# A nanobody interface on a bacterial fatty-acid oxidation protein

A phenylalanine in a loop near the end of the target chain marks the centre of this binding site. Leucine, proline, isoleucine and a second phenylalanine extend it into a hydrophobic patch with a polar, largely acidic rim. The target is a bacterial fatty-acid oxidation protein subunit alpha, possibly a single domain of it, and the binder is a 119-residue nanobody. All structures and binding outcomes described here are computed, not measured.

Target sequence: MESKINYETCIKKILSEYSNYKTEWSDIKLIFDDDRKHYLIVRVGWYNQKRIHTCLIHIDVCGDTIIIQENNTENLIDIELVKLGVSKDKITFGFLPPEIQQH

Starting nanobody: QVQLVESGGGLVQAGGSLRLSCTASGRISGIYVMAWFRQAPGKEREFLATVILHSGSTYYMDSVKGRFTISRDKGKNTVYLQMDSLKPEDTAVYYCTAYRQSGSGESYWGQGTQVTVSS

Co-folded model of the target and the binder:
Amino acid sequence: MESKINYETCIKKILSEYSNYKTEWSDIKLIFDDDRKHYLIVRVGWYNQKRIHTCLIHIDVCGDTIIIQENNTENLIDIELVKLGVSKDKITFGFLPPEIQQH
Amino acid sequence: QVQLVESGGGLVQAGGSLRLSCTASGRISGIYVMAWFRQAPGKEREFLATVILHSGSTYYMDSVKGRFTISRDKGKNTVYLQMDSLKPEDTAVYYCTAYRQSGSGESYWGQGTQVTVSS
């Protein structure tokens, strides 16, 4: 009998803390697609005459692997996942070129 | 903007050792992984090793595993490649690379340092 960490729950717990990143000029959108296992945070707004629309974090779950596709923050998402019990060998980094992807 | 500067290349006899260094400067906040590649004349660029800067976790290609060691300093802005038991086929230009956590695919490359291993 195998004890399982629910990746989706861990990811949503981490990402939900980013609601505090809203500013006077921008909102934070939490985009959780449990069916396709895509989890995103997007900042949207306007500052002066400049459009703000950026992906702050994008995480996918694929099989038993978590893929960090984008992290446009100073936080270390892989460390936060490990603190919640995710094995570090189940975390990959989609922003790295294929030739240096770790196995 | 990140600048990478390699050093430590040179001429060495087969069986010898060299230690390469790569120092990152500029906007180094958010650099997550650094790596070493090499390219011999007339060959495709070859990935060698990576290190995750915040954890120190490393990965090596089989061709260099056991002979090459990648490491980082405590400040995480300098990485090293210790190359032992060098062979003539290790002769190449060695490149340091760095990667952000960004999804735009940005990679930063140094100018390269020549390593020549004589028989």
């Amino acid at each position: 009998m195998e004890s399982k960490i629910n990746y989706e729950t861990c990811i949503k717990k981490i990402l939900s803390e980013y609601s505090n990143y809203k500013t006077e000029w921008s909102d934070i959108k939490l985009i959780f697609d449990d069916d396709r296992k895509h989890y995103l945070i997007v900042r949207v707004g306007w500052y002066n005459q400049k459009r703000i629309h950026t992906c702050l974090i994008h995480i996918d779950v694929c099989g038993d692997t978590i893929i960090i596709q984008e992290n446009n923050t100073e936080n270390l998402i892989d460390i936060e996942l490990v603190k919640l019990g995710v094995s570090k060998d189940k975390i990959t980094f989609g922003f790295l070129p294929p030739e240096i992807q770790q196995h | 903007q990140v600048q990478l500067v390699e050093s430590g290349g040179g001429l060495v006899q087969a069986g010898g050792s060299l230690r390469l260094s790569c120092t990152a400067s500029g906007r180094i906040s958010g650099i997550y992984v650094m790596a070493w590649f090499r390219q011999a004349p007339g060959k495709e660029r070859e990935f060698l090793a990576t290190v995750i800067l915040h954890s120190g976790s490393t990965y090596y290609m089989d061709s260099v595993k056991g002979r090459f060691t990648i490491s980082r300093d405590k400040g995480k802005n300098t990485v090293y490649l210790q190359m032992d038991s060098l062979k003539p086929e290790d002769t190449a230009v060695y490149y340091c690379t760095a990667y952000r956590q960004s999804g735009s695919g940005e990679s930063y490359w140094g100018q390269g340092t020549q390593v020549t291993v004589s028989s």

Residues are numbered sequentially along each chain, without an antibody numbering scheme. The central phenylalanine is the target's Phe95, and the patch includes Leu76, Phe93, Leu96, Pro97 and Ile100. The nanobody covers it with its three binding loops, CDR1 to CDR3, and with framework residues Phe37 and Phe47. Each variant carries one substitution in the nanobody and is compared with the incumbent, the best design up to that point.

## CDR3 over the hydrophobic patch

Y99N replaces a CDR3 tyrosine that rests on the target's Leu96, Pro97 and Ile100. By the model, this variant is far less likely to bind. No reliable pose emerges, so no new contacts can be assigned. A short, polar amide is probably a poor cover for three nonpolar side chains.

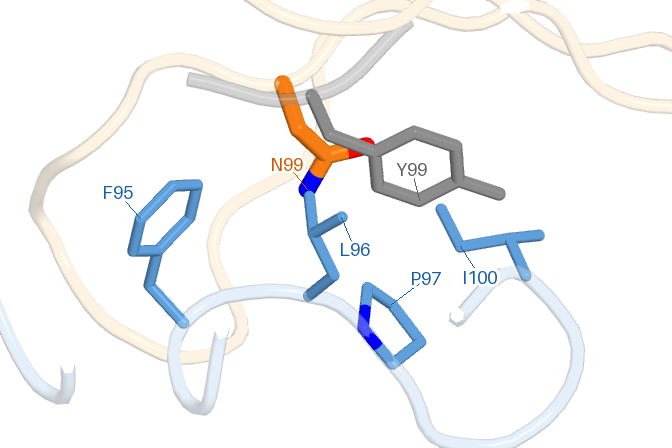
Y99N near the target's Phe95, Leu96, Pro97 and Ile100, with the old side chain in gray, the new one in orange and target residues in blue. Each close-up shows one of several predicted models, with close polar atoms joined by dashes; the description keeps to bonds found in a majority of the models.

R100T shortens the neighbouring arginine, which only grazes the target's Phe95. Predicted affinity is essentially unchanged, and the starting design remains the incumbent. Threonine grazes Phe95 too, while the binder's Ser29 loses its hydrogen bond to the target's Glu74. Neither that bond nor the arginine's charge seems to matter much.

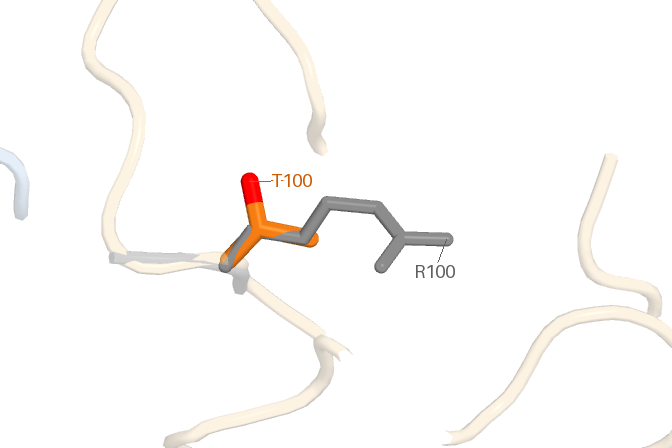
R100T, with no target residue close enough to be drawn.

Y99L puts a hydrophobic, aliphatic side chain in place of the tyrosine on the target's Leu96, Pro97 and Ile100. It is expected to reduce affinity sharply. The model again cannot place the nanobody with confidence. Hydrophobicity alone thus appears insufficient, perhaps because leucine lacks the reach and flat face of the ring.

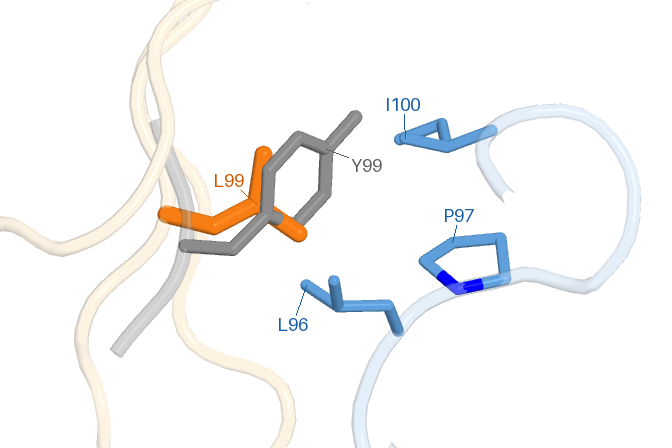
Y99L beside the target's Leu96, Pro97 and Ile100.

## CDR1 and the base of CDR3

S29R introduces a positive charge where a CDR1 serine hydrogen-bonds to the target's Glu74. The variant is about as likely to bind as the incumbent, by the model, and is not retained. Arginine does form a salt bridge with Glu74. At the rim, however, competition from water and the cost of ordering a long side chain may cancel the benefit.

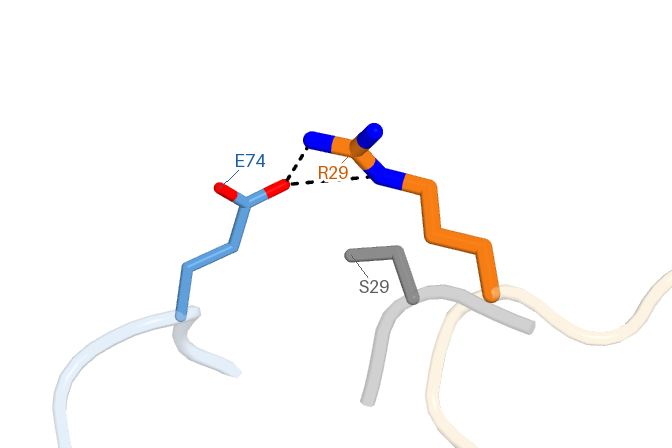
S29R beside the target's Glu74.

Y32F removes the hydroxyl from a CDR1 tyrosine that lies against the target's Leu76, Phe93 and Phe95 and hydrogen-bonds to Asp78. The substitution is expected to enhance affinity, and this variant becomes the incumbent. The ring stays on Phe93 and Phe95, although the Leu76 contact is absent from this pose. The bond to Asp78 is gone, as is that between the binder's Ser29 and the target's Glu74. Plausibly, taking a hydroxyl out of water in these nonpolar surroundings costs more than its hydrogen bond returns.

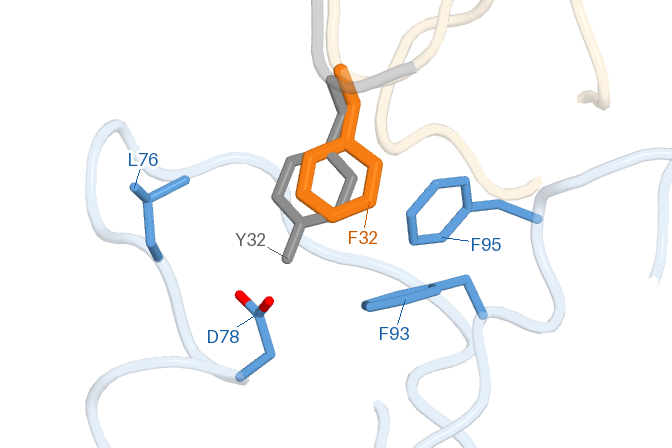
Y32F among the target's Leu76, Asp78, Phe93 and Phe95.

S107G alters a serine near the end of CDR3 that has no lasting contact with the target. By the model, the variant is more likely to bind, so the incumbent is now Y32F/S107G. Glycine makes no steady contact either. Elsewhere in the loop, Ser102 gains a hydrogen bond to the target's Asn72, and Gly103 loses its backbone bond to the target's Glu70. The effect seems indirect, with glycine's backbone freedom perhaps letting CDR3 settle differently.

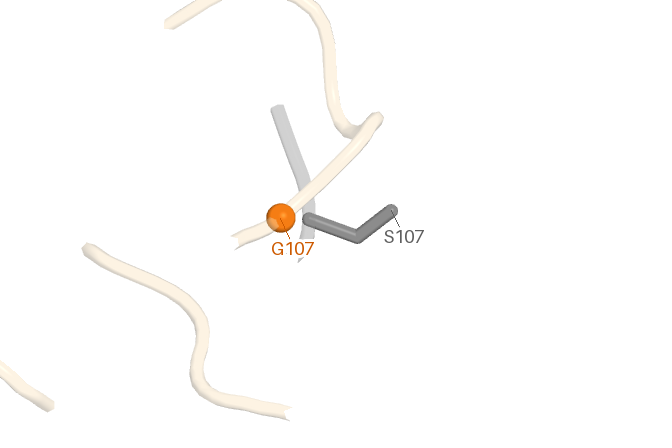
S107G, with no target residue near enough to appear.

## The CDR2 flank and the CDR3 loop

T58N exchanges one small polar residue for another at a CDR2 position that just brushes the target's Gln102. No appreciable change in affinity is expected, and the incumbent stands. Asparagine is equally peripheral, which probably leaves it little to gain or lose.

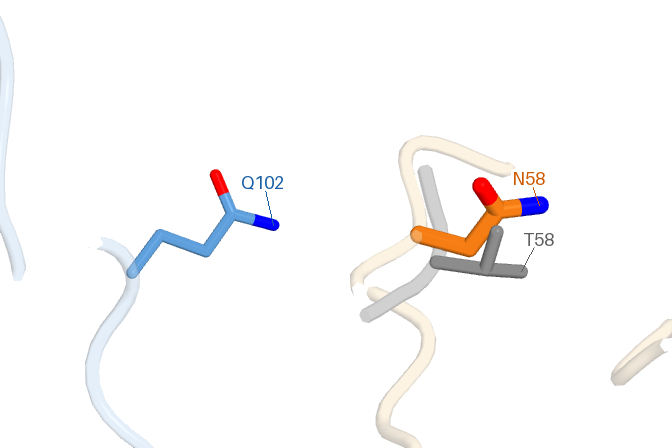
T58N near the target's Gln102.

G105I adds a branched side chain to a CDR3 glycine in glancing contact with the target's Phe95 and Pro97. This is expected to reduce affinity. Despite the nonpolar surface nearby, isoleucine finds no steady partner, although the binder's Gly103 regains its backbone bond to the target's Glu70. The loop may depend on a close approach or a backbone shape that glycine permits.

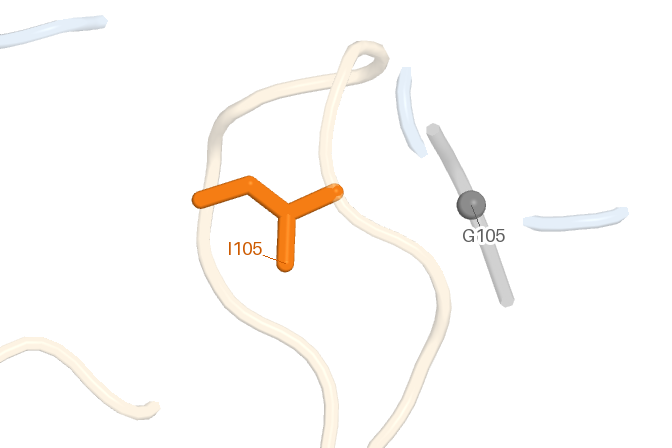
G105I, with the old binder laid onto the new pose and no target residue close enough to be drawn.

Y99A cuts the tyrosine covering the target's Leu96, Pro97 and Ile100 back to a methyl group. The model makes this variant much less likely to bind and finds no dependable pose. Alanine is unlikely to clash with anything, so the lost packing surface is the natural explanation.

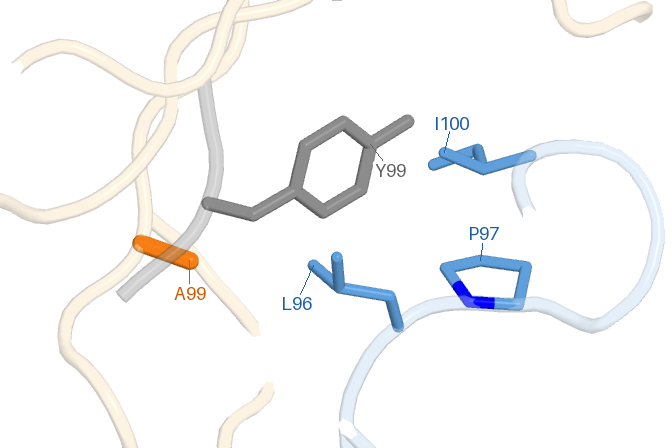
Y99A beside the target's Leu96, Pro97 and Ile100.

G103S gives a hydroxyl-bearing side chain to a CDR3 glycine that, in the incumbent, lightly touches the target's Glu70. The variant is less likely to bind, by the model. Serine nevertheless hydrogen-bonds to Glu70 through both backbone and side chain, so the contacts do not explain the result. Restricting the loop may cost more than these bonds supply.

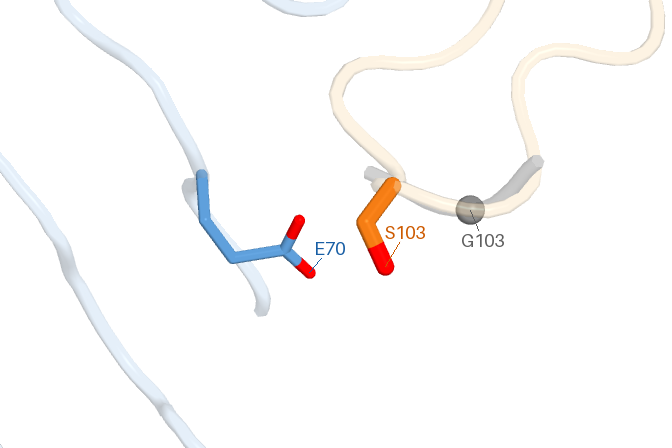
G103S beside the target's Glu70.

## Side-chain shape on the patch

F32V removes the CDR1 ring, which in the current incumbent contacts the target's Leu76 as well as Phe93 and Phe95. Expected affinity stays about level, and phenylalanine is kept. Valine reaches only Phe95, but its neighbours appear to compensate. The binder's Val33 now meets the target's Phe93, His54 leans on Asp78, and Gln101 bonds to the backbone of Thr73, while the binder's Ser102 loses its bond to Asn72. Position 32 seems to tolerate a smaller nonpolar residue.

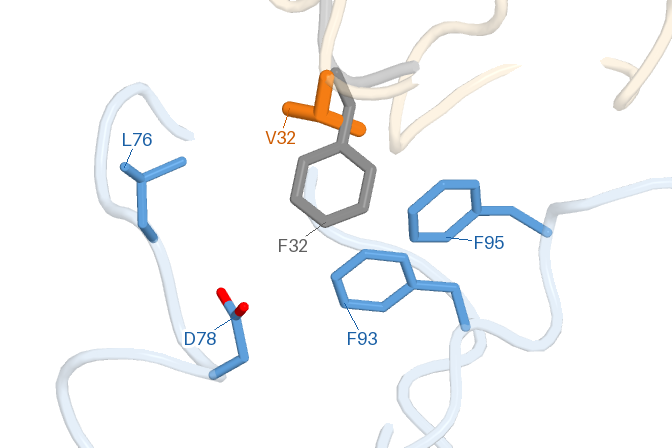
F32V among the target's Leu76, Asp78, Phe93 and Phe95.

F32Y restores the hydroxyl to the ring on the target's Leu76, Phe93 and Phe95, this time with Gly107 present in the binder. A large reduction in affinity is expected. Tyrosine recovers the hydrogen bond to Asp78 and stays on both phenylalanines, but no longer packs against Leu76. Since phenylalanine and valine both fare better, the hydroxyl is the likely liability, even with a bonding partner available.

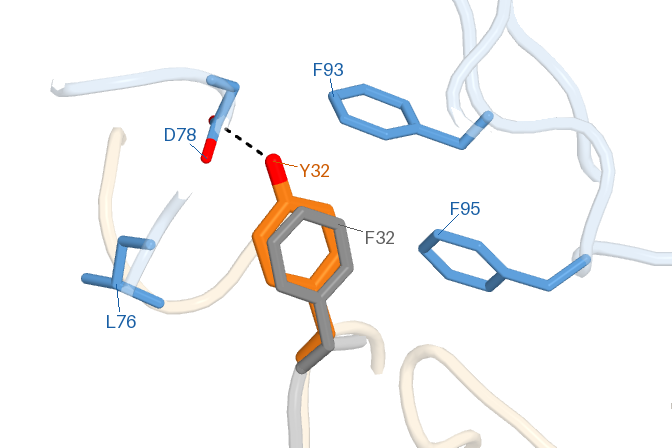
F32Y among the target's Leu76, Asp78, Phe93 and Phe95.

Y99I sets a β-branched side chain where tyrosine spans the target's Leu96, Pro97 and Ile100. This variant is far less likely to bind, by the model. Isoleucine holds Leu96 and Pro97 but misses Ile100. The binder's Phe32 also leaves the target's Leu76, and the binder's Gln101 trades its backbone pairing with Asn71 for a bond to the backbone of Thr73. Together with the other replacements at position 99, this suggests that the tyrosine's full span helps seat the whole nanobody.

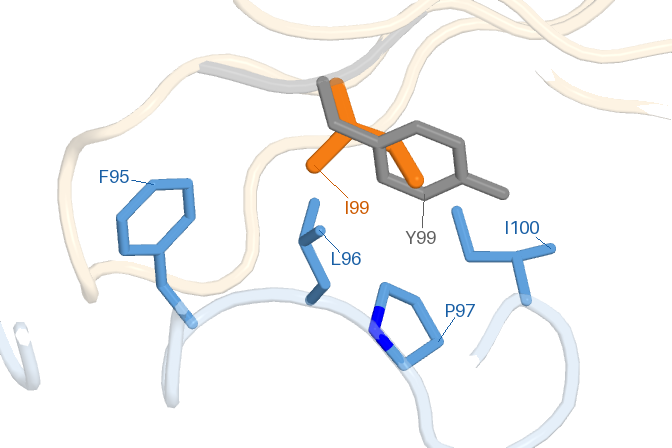
Y99I near the target's Phe95, Leu96, Pro97 and Ile100.

## CDR2 at the edge of the site

Y59F takes the hydroxyl from a CDR2 tyrosine lying against the target's Gln102 and His103. The predicted likelihood of binding hardly moves, and the tyrosine stays. Phenylalanine keeps the same partners, so the ring probably does the work, with the hydroxyl neither a help nor a burden.

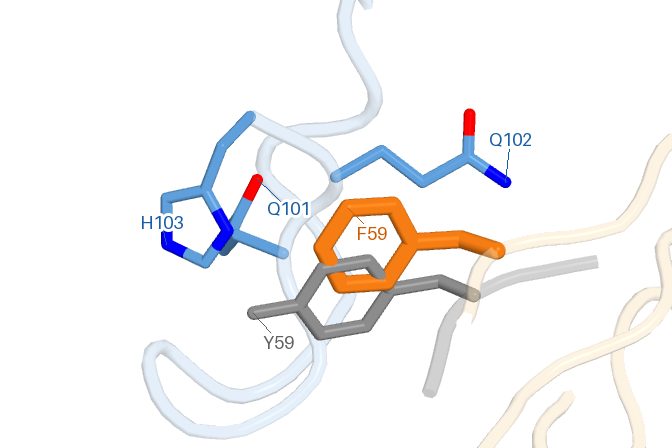
Y59F beside the target's Gln101, Gln102 and His103.

S57D places a negative charge on a CDR2 serine that only skims the target's Gln102. It is expected to enhance affinity and is carried forward, giving Y32F/S57D/S107G. Aspartate forms a salt bridge with the target's Lys88. The binder's Thr50 also gains a hydrogen bond to the backbone of the target's Ile100, and Tyr59 comes to rest on that residue. Unlike the bridge from position 29, this one comes with added contacts at the patch, which may be why it helps.

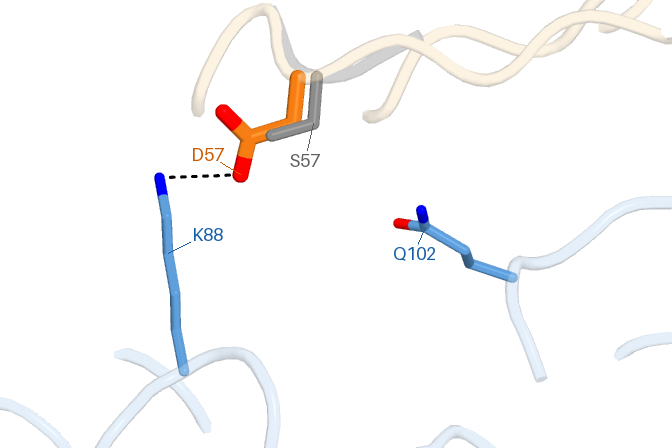
S57D near the target's Lys88 and Gln102.

## CDR3 along the target's asparagine loop and patch

Q101Y replaces a CDR3 glutamine that pairs backbone to backbone with the target's Asn71, also bonds to it through the side chain, and packs against Asn71 and Phe95. The substitution is expected to reduce affinity greatly. Tyrosine contacts the target's Asn71, Leu76, Phe93 and Phe95, and bonds to the Asp78 side chain and the backbone of Ile77 and Asp78. The glutamine's bonds to Asn71 disappear, however.

Other binder residues shift as well. Phe32 moves from the target's Leu76 to Leu96, Tyr59 from Ile100 to His103, and Ser102 leaves Glu70 and bonds to the Asn71 backbone. The bulky ring probably disturbs a fit that its extra contacts cannot replace.

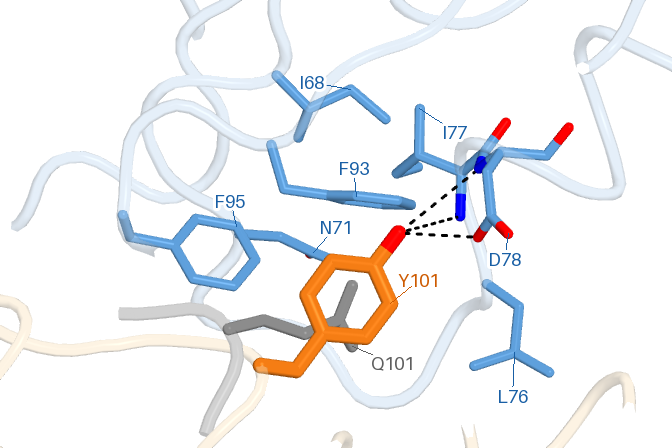
Q101Y among the target's Ile68, Asn71, Leu76, Ile77, Asp78, Phe93 and Phe95.

G105A adds just a methyl group to the glycine that brushes the target's Phe95 and Pro97. By the model, the variant is less likely to bind, and the incumbent is unchanged. Alanine keeps only a faint contact with Pro97. Because small and large side chains both do worse here, a need for glycine's compactness or flexibility is the simplest inference.

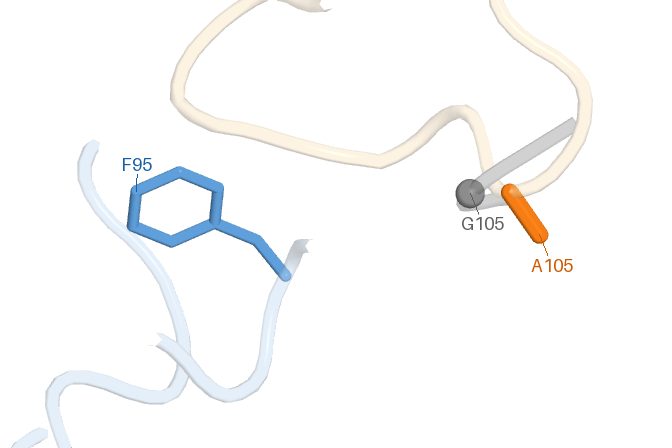
G105A near the target's Phe95.

## The resulting complex

The best design overall is Y32F/S57D/S107G. By the model, it is far more likely to bind than the starting nanobody, and its interface is predicted with confidence.

Final nanobody: QVQLVESGGGLVQAGGSLRLSCTASGRISGIFVMAWFRQAPGKEREFLATVILHSGDTYYMDSVKGRFTISRDKGKNTVYLQMDSLKPEDTAVYYCTAYRQSGSGEGYWGQGTQVTVSS

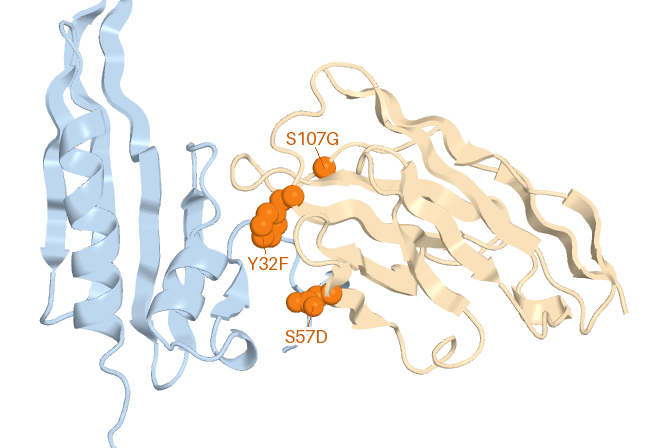
The whole final complex, with the target in pale blue, the binder in pale orange and the side chains that differ from the start as orange spheres.

## What the target asks of a binder

The predictions favor broad coverage of the hydrophobic patch. Binder position 99 is best left as tyrosine, spanning the target's Leu96, Pro97 and Ile100, although no other aromatic residue is tested there. Position 32 suits a nonpolar side chain on Phe95, with phenylalanine retained and valine about equal. The binder's Val33, Phe37, Phe47, Ile52 and His54 complete the modelled cover, but their individual contributions are untested.

Around the patch, the predictions favor glutamine at binder position 101, paired with the target's Asn71, and aspartate at 57, facing the target's Lys88. CDR3 does best with glycine at 103, 105 and 107, while positions 29, 58, 59 and 100 tolerate the substitutions tried.

The changes to avoid, on these predictions, are a small or aliphatic residue at 99, a tyrosine at 32 or 101, and side chains on the CDR3 glycines. An added hydrogen bond or salt bridge is not in itself a gain, and appears to help only when the packing on the patch and the fit of the loops are preserved.